Mutations in a minibinder against an SseB-like protein

A tyrosine flanked by leucines and a glycine-containing loop marks the binding site on the target, a type III secretion system (T3SS) SseB-like protein from Micromonosporaceae. All structures and outcomes described here are computed, and none has been measured.

Target sequence: MTDESGATPEIRAILDRSALQSYARGHVHVGEVLGEVTAERDTVIGIPAAALSAAHAAHLDDKDARALLRLVASLPSTTVLDLDRQAAEDMAGALVVTDGDLSLAHGVWAANDLGVLYLTADPGAVSALVPADNILTIPRDDA

Starting binder sequence: MRSRSEELRLLFLLHQAYFLVIVEKRDPEKAERNKARLVRRYGDPEIERFLEEFIEANLDEDTDELVRRYRRIVEEYRRRFR

The two are predicted to dock like this:
């Protein structure tokens, strides 16, 4: 339920772990897509906290990649989606269908609950989990 | 006076500049490809000059400090426009 802010920006899309990892590897397309998705409205892109944590874990020995992950979370058009009590309770089904992959489940649940776009560098991993019309593919490699 | 929408576009451009500096530290060839792509997308020689000057000016800066500076700029934007 919306609190007293009244001007809370609307979440338009979810940025998943694979997209975060593509960004952390230095792939500029993630920033371009973020700008395009939010260009027409005062909207934000949600970063699931579990996906962000998993992306950081994948780069623990790479301080520049972790700096990039901190940079993307600092954008005016991104917000980190907390894994709070309600999210934890409500995402249980997503956790089952992702075989216990919390980072994938958090993003899949959030996108389906909100009915928004799902930004991913690995569309094959989520093709059975989110509506195809909502999947927006980010290139995984430099080309 | 810039509108909120124009300021947001400038913050995205600035983000891309910070992104390029950090990538340059890690992989200069990838940073050059990324810059070329951004210049082609924006189509504005003033943006190309800005990106090149920004990278040159900030390449020796600590990456954590770069992120903190960007974060501070965004926090100031949020206070002004919210």
């Amino acid at each position: 339920m919306t609190d007293e802010s009244g001007a809370t920006p609307e979440i338009r899309a979810i940025l998943d772990r694979s997209a975060l990892q593509s960004y952390a590897r230095g792939h500029v397309h993630v920033g371009e897509v973020l700008g395009e998705v939010t260009a027409e409205r005062d909207t934000v892109i949600g970063i699931p906290a579990a996906a962000l944590s998993a992306a950081h874990a994948a780069h623990l020995d790479d301080k520049d990649a972790r700096a990039l992950l901190r940079l993307v979370a600092s954008l005016p058009s991104t917000t980190v989606l907390d894994l709070d009590r309600q999210a934890a309770e409500d995402m249980a089904g997503a956790l089952v269908v992702t075989d216990g992959d919390l980072s994938l489940a958090h993003g899949v649940w959030a996108a389906n609950d909100l009915g928004v776009l799902y930004l991913t560098a690995d569309p094959g991993a989520v093709s059975a989990l989110v509506p195809a019309d909502n999947i927006l593919t980010i290139p995984r490699d430099d080309a | 006076m810039r509108s909120r929408s124009e300021e947001l576009r400038l913050l995205f451009l600035l983000h891309q500049a910070y992104f390029l500096v950090i990538v340059e530290k890690r992989d200069p060839e990838k940073a050059e490809r990324n810059k070329a792509r951004l210049v082609r997308r924006y189509g504005d020689p003033e943006i190309e000059r800005f990106l090149e000057e920004f990278i040159e000016a900030n390449l020796d800066e600590d990456t954590d400090e770069l992120v903190r500076r960007y974060r501070r700029i965004v926090e100031e934007y949020r206070r002004r426009f919210r």

The binder is helical and has 82 residues. Its helix 1 lies across target Y23, L68 and L71, helix 2 faces target V28 and E32, and helix 4 runs along target A67 to P76. Mutations are always in the binder, and each trial is compared with the baseline, the best design so far.

1. Q16T with Y18T is predicted to be advantageous. Q16 only grazes target V28, G31 and E32, and T16 has no lasting contact. The smaller T18 still packs on target L71, so that contact does not require a ring. Binder T63 also gains a hydrogen bond to target D64. Neither mutation can be credited alone, and both enter the baseline.

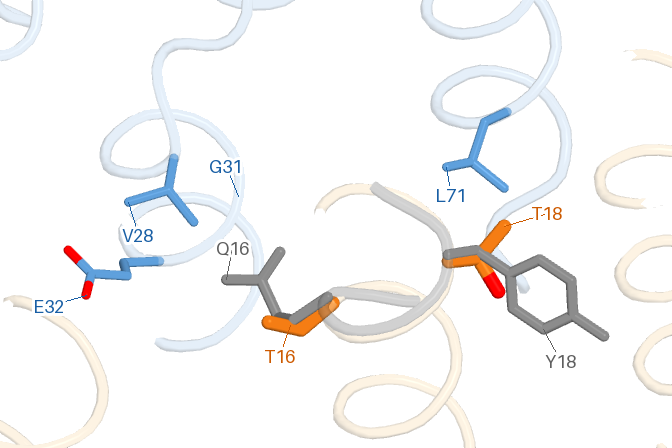
Q16T and Y18T near target V28, G31, E32 and L71, with old side chains in gray, new ones in orange and target residues in blue. Dashes in these pictures mark polar contacts in a single prediction; a bond that most other predictions lack is treated as absent in the text.

2. With L11K and F12N, predicted affinity falls. L11 packs on target P76, which lysine hardly reaches, while F12 covers target G35 and L75, where asparagine makes no stable contact. These nonpolar surfaces probably suit hydrophobic partners better than polar ones. The pair is discarded.

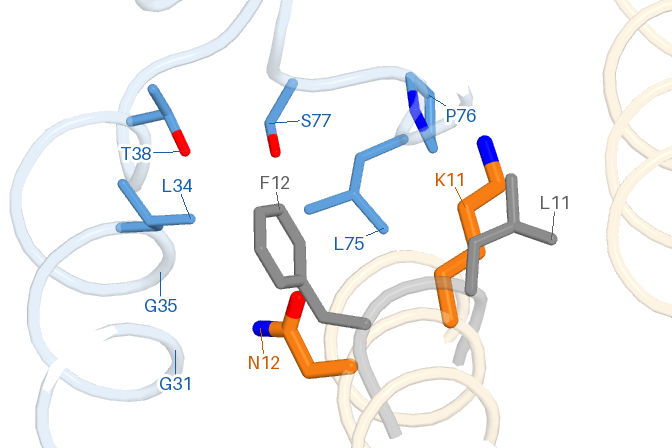
L11K and F12N near target G35, L75 and P76.

3. F19Y with R37H is predicted to be tolerated. F19 nestles among target Y23, G26, H27, V28 and L68. Tyrosine retains much of this packing and adds hydrogen bonds to the target backbone at Y23, G26 and H27. In helix 2, H37 replaces a salt bridge to target E32 with a hydrogen bond. With no net gain, the baseline stands.

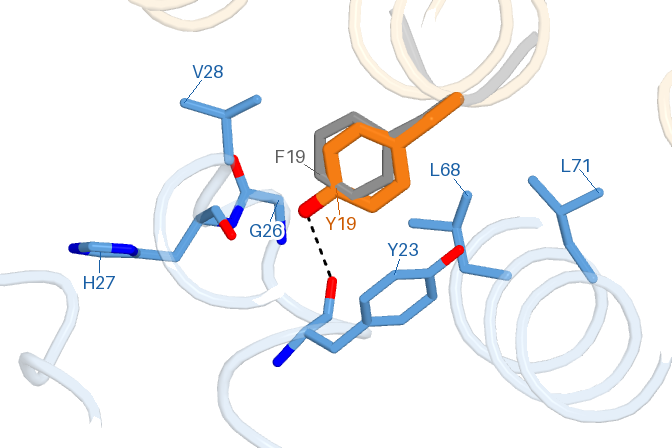
F19Y among target Y23, G26, H27, V28 and L68.

4. Predicted affinity is essentially unchanged by R78L and F81V. Near the end of helix 4, R78 merely brushes target L75, P76 and T78. L78 makes no persistent contact, nor does either residue at 81, so this end of the binder seems to contribute little. Neither mutation is kept.

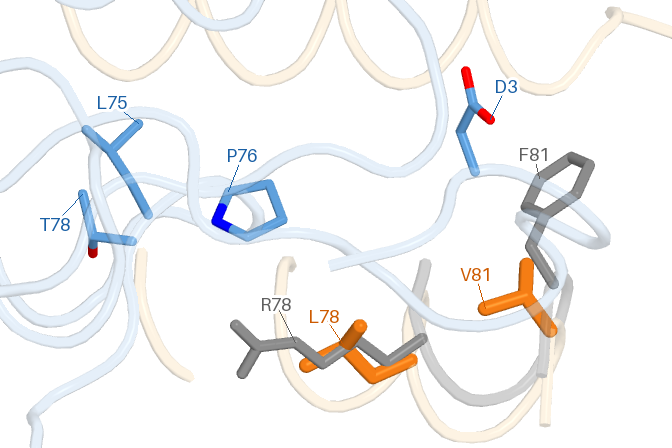
R78L and F81V with target L75, P76 and T78.

5. R41N and D64W are expected to have little effect on affinity. R41 forms salt bridges with target E32 and E36, whereas asparagine offers a hydrogen bond to E32. Binder D64 pairs with target R70, and tryptophan packs on that arginine instead. These salt bridges appear replaceable, but the baseline is retained.

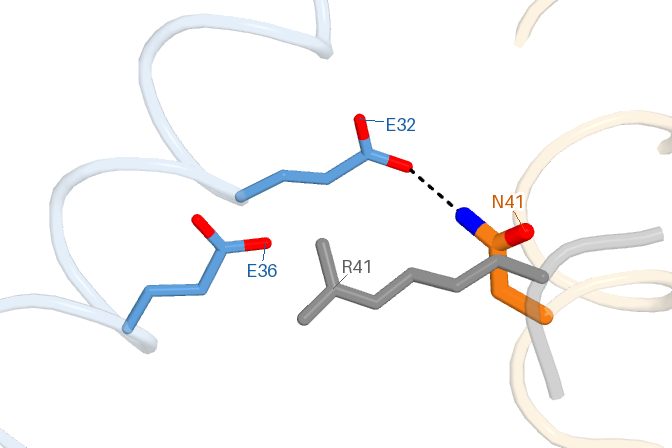
R41N beside target E32 and E36.

6. R26V with V67F is predicted to be severely damaging. V26 still touches target D64 but lacks the salt bridge to target D62. V67 fits against target A67, R70 and L71, and phenylalanine loses the A67 contact. Binder L11, Y70 and R71 also lose contacts with target P76, L75 and S74, respectively. The bulky ring may push helix 4 off the surface, although its effect is not isolated. Both are rejected.

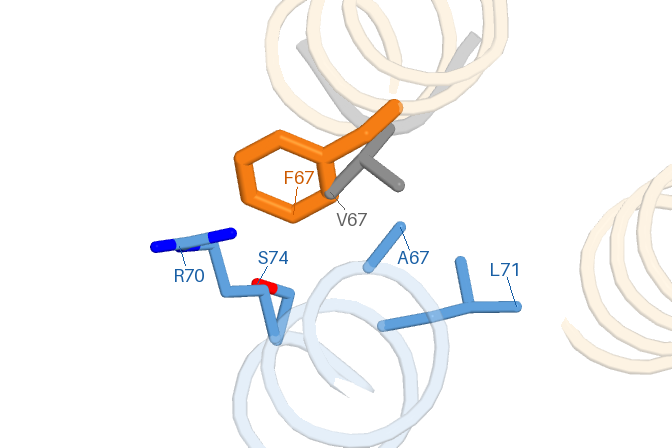
V67F against target A67, R70, L71 and S74.

7. R4D and R71Y together are predicted to be tolerated. D4 gives up the salt bridge from R4 to target D42. Y71 packs on target S74 instead of hydrogen bonding to it, and removes a positive charge from beside target R70. Losses and relief may offset each other, or all may be minor. The baseline is unchanged.

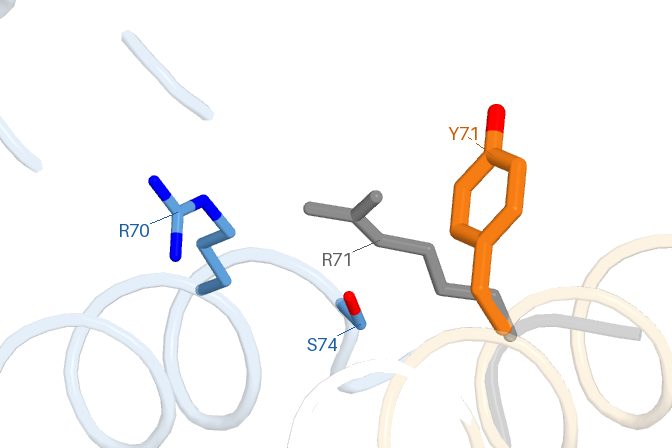
R71Y near target R70 and S74.

8. N34M with Y70L is expected to reduce affinity. N34 hydrogen bonds to the backbone of target G26, which the methionine side chain cannot do, though it packs on target V28 and D142. Y70 spans target L71, S74 and L75, while leucine reaches only L71. Either the lost bond or the reduced coverage could be responsible, and the pair is dropped.

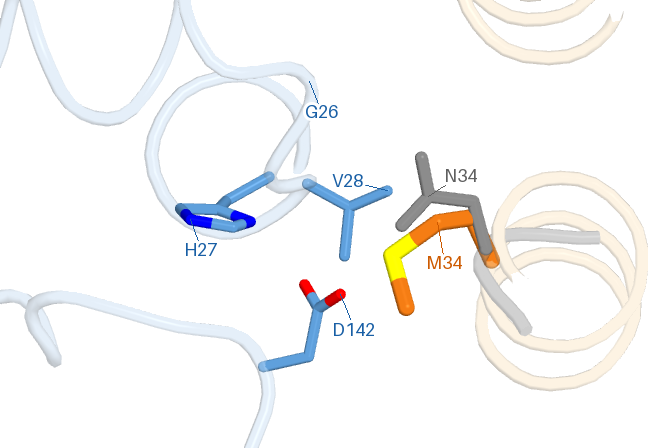
N34M near target G26, V28 and D142.

9. R26E and R82A leave predicted affinity about the same. Glutamate removes the salt bridge to target D62 and places a negative charge near target D64, while position 82 has no stable contact in either form. Tolerance of this charge reversal suggests that V67F was the main liability in trial 6. Neither mutation is adopted.

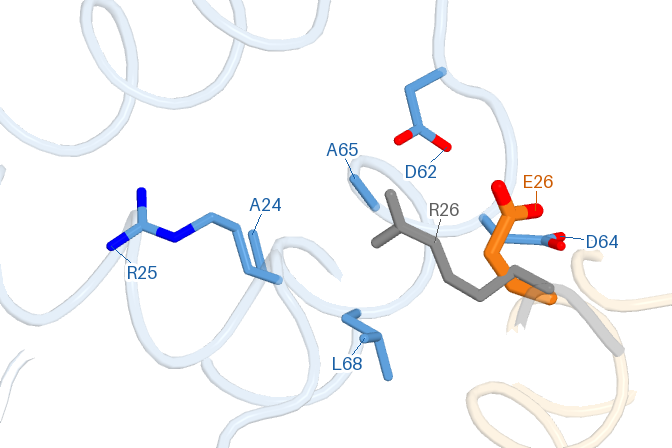
R26E near target D62 and D64.

10. K30E with L38Y is predicted to be neutral. K30 hydrogen bonds to the backbone of target R25 and packs on target G26; glutamate does neither and lies near the like-charged target D142. Y38 loses the packing of leucine on target V28 and E32. A new hydrogen bond from binder Y42 to the target E32 backbone may compensate, but the contacts do not fully explain the tolerance. The baseline stays.

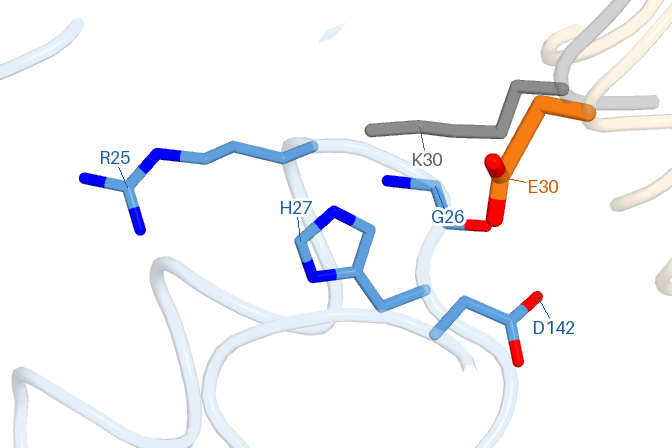
K30E near target R25, G26 and D142.

11. Predicted affinity falls sharply with F19V and R78D. Valine retains only target L68 from the pocket that F19 fills, abandoning target Y23 and the G26 to V28 stretch. D78 has no lasting contact. Since position 78 accepted leucine in trial 4, the emptied pocket is the likelier cause, though the new charge may contribute. Both are discarded.

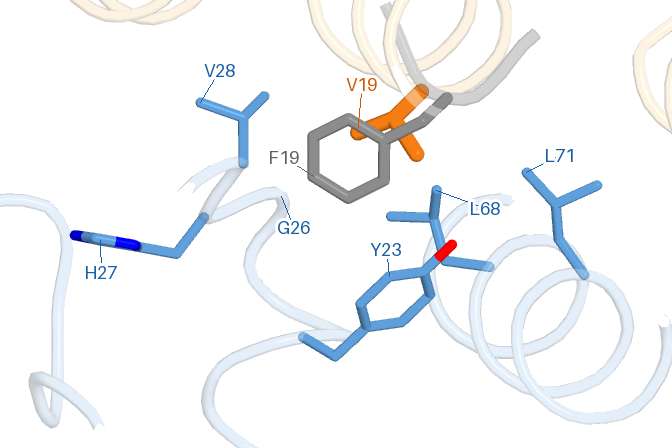
F19V among target Y23, G26, H27, V28 and L68.

12. F12L and R26K are predicted to be tolerated. L12 only skims target G35 and L75, where phenylalanine packs. K26 preserves the salt bridge to target D62 and packs on target D64 and A65. Close packing at 12 thus seems optional, which suggests that trial 2 suffered from polarity there or from the loss of L11. The pair is not carried forward.

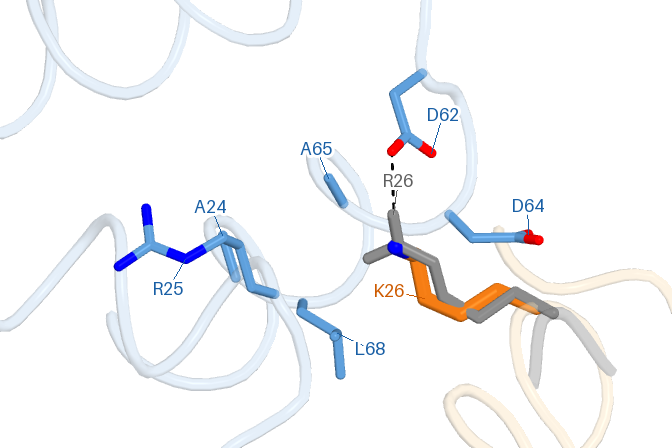
R26K near target D62, D64 and A65.

13. F19I with K25R is predicted to be damaging. Isoleucine reaches target Y23 and L68 but not G26, H27 or V28, and binder K30 and N34 also lose their contacts with target G26. Position 25 is peripheral, going from a glancing contact with target D64 to none. As with valine, a branched aliphatic side chain at 19 seems a poor substitute for a ring. The baseline is kept.

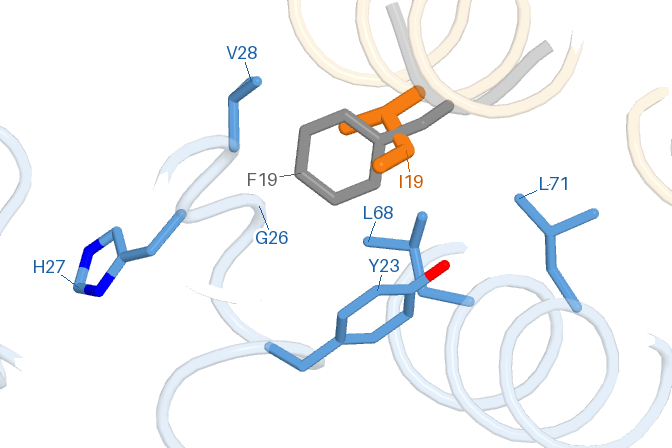
F19I among target Y23, G26, V28 and L68.

14. H15F with R71Q is expected to enhance affinity. H15 hydrogen bonds to target Y23 and packs on target Y23, L71 and L75. Phenylalanine gives up the bond but keeps that packing and extends it to target V72, plausibly a better match for this hydrophobic patch. Q71 still hydrogen bonds to target S74, without a like charge next to target R70. Either change may help, and both join the baseline.

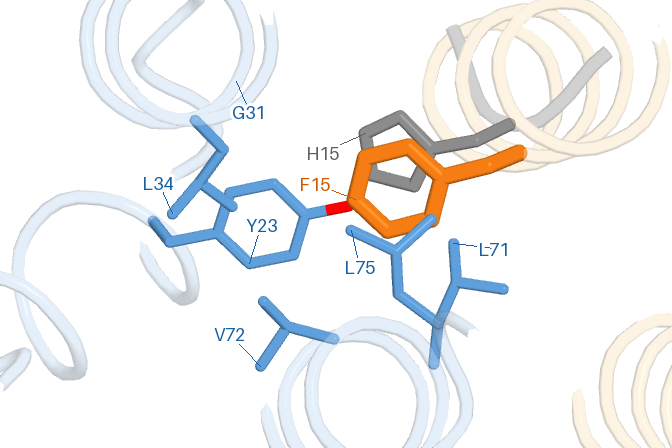
H15F against target Y23, L71, V72 and L75.

15. Predicted affinity holds steady with F12Y and V74T. Y12 remains on target G35 and trades packing on target L34 and L75 for a hydrogen bond to the target G31 backbone. T74, similar in shape to valine, still packs on target P76. These added hydroxyls seem to be accommodated without benefit and are not retained.

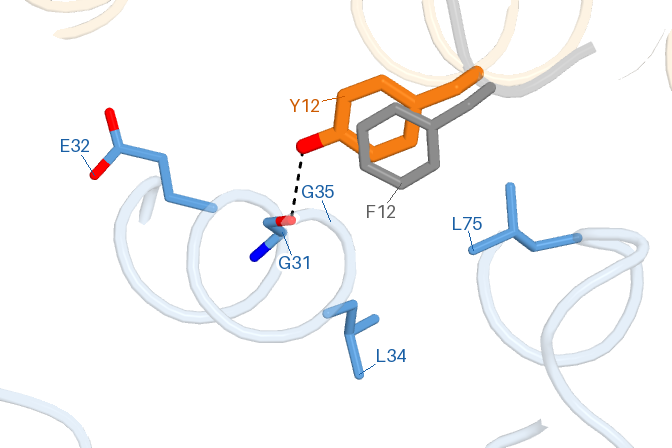
F12Y near target G31, L34, G35 and L75.

16. F15M and R26N are predicted to be tolerated. Methionine packs on target L71 and L75 but misses Y23 and V72, while binder F12, F19 and Y77 pick up contacts. N26 hydrogen bonds to target D64 in place of the arginine's bonds to target D62 and the A24 backbone. Position 15 therefore seems to accept a nonpolar side chain without a ring. The baseline is unchanged.

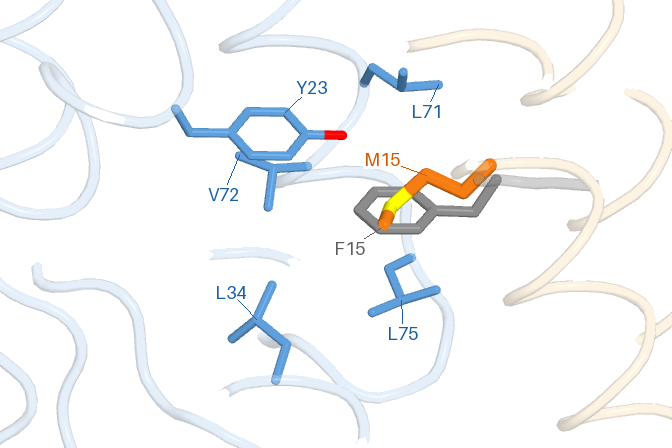
F15M near target Y23, L71, V72 and L75.

17. R4K with V23M is expected to leave affinity much as it is. In this baseline R4 makes only marginal contact with target D42, and lysine makes no stable one. M23 packs on target G26 as valine does, so the extra length finds no new partner. Neither is kept.

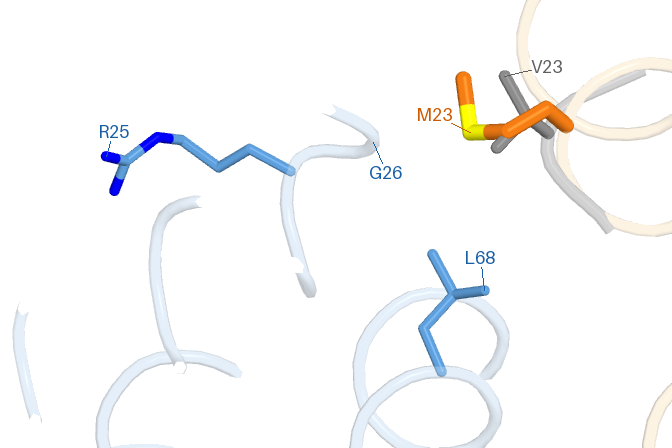
V23M near target R25, G26 and L68.

18. D62Y and D64Q are predicted to be neutral. They remove the salt bridges from binder D62 to target K63 and from binder D64 to target R70, while binder R37 gains a hydrogen bond to target H29. Such ion pairs may add little because they compete with water. The baseline stands.

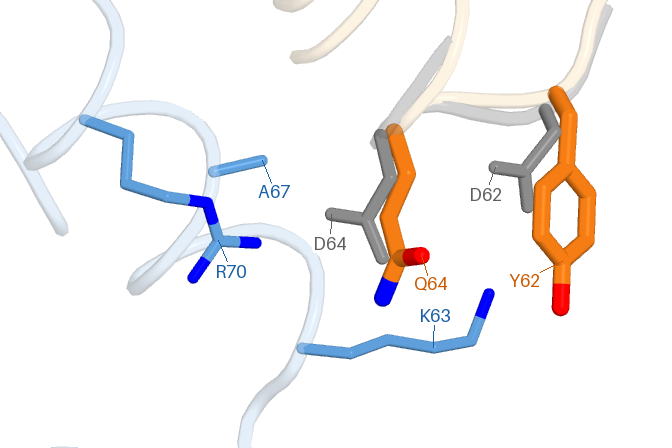
Binder D62Y and D64Q near target K63 and R70.

19. With R26H and R41E, predicted affinity barely moves. H26 keeps only packing on target D64. E41 loses the salt bridges to target E32 and E36 and sits near the like charge of E32. Again these charged contacts appear dispensable, and the mutations are not adopted.

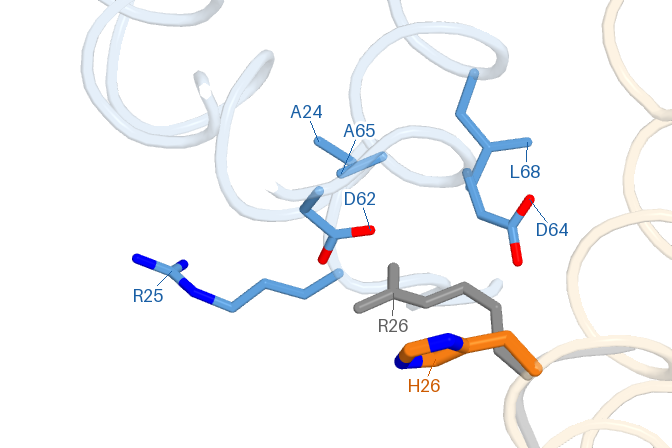
R26H near target A24, D62 and D64.

The best design is the baseline from trial 14, carrying Q16T, Y18T, H15F and R71Q. It is predicted to bind better than the starting design, with a confidently modelled interface.

Final binder sequence: MRSRSEELRLLFLLFTATFLVIVEKRDPEKAERNKARLVRRYGDPEIERFLEEFIEANLDEDTDELVRRYQRIVEEYRRRFR

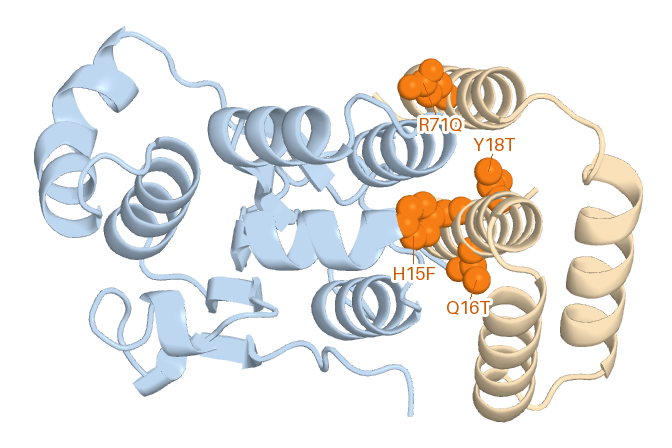
The final complex, with the target in pale blue, the binder in pale orange and side chains that differ from the start as orange spheres.

The predictions favor a binder anchored by nonpolar packing from helix 1. Position 19 is best aromatic, phenylalanine or tyrosine, to fill the pocket between target Y23, G26, V28 and L68. Position 15 suits phenylalanine or methionine against target L71 and L75, and threonine suffices at 18. Leucine at 11 and a hydrophobic or aromatic residue at 12 are favored near target P76 and G35. Elsewhere, the models support a compact valine at 67, tyrosine at 70, asparagine at 34 to bond with the target loop backbone, and a neutral glutamine at 71 beside target R70 and S74.

Because mutations were tested in pairs, these assignments remain inferences. The predictions argue against valine or isoleucine at 19, bulk at 67, and the combinations L11K with F12N and N34M with Y70L. Salt bridges at binder positions 4, 26, 37, 41, 62 and 64 can be given up in the combinations tested with little predicted cost, so they deserve lower priority than the fit of the central side chains.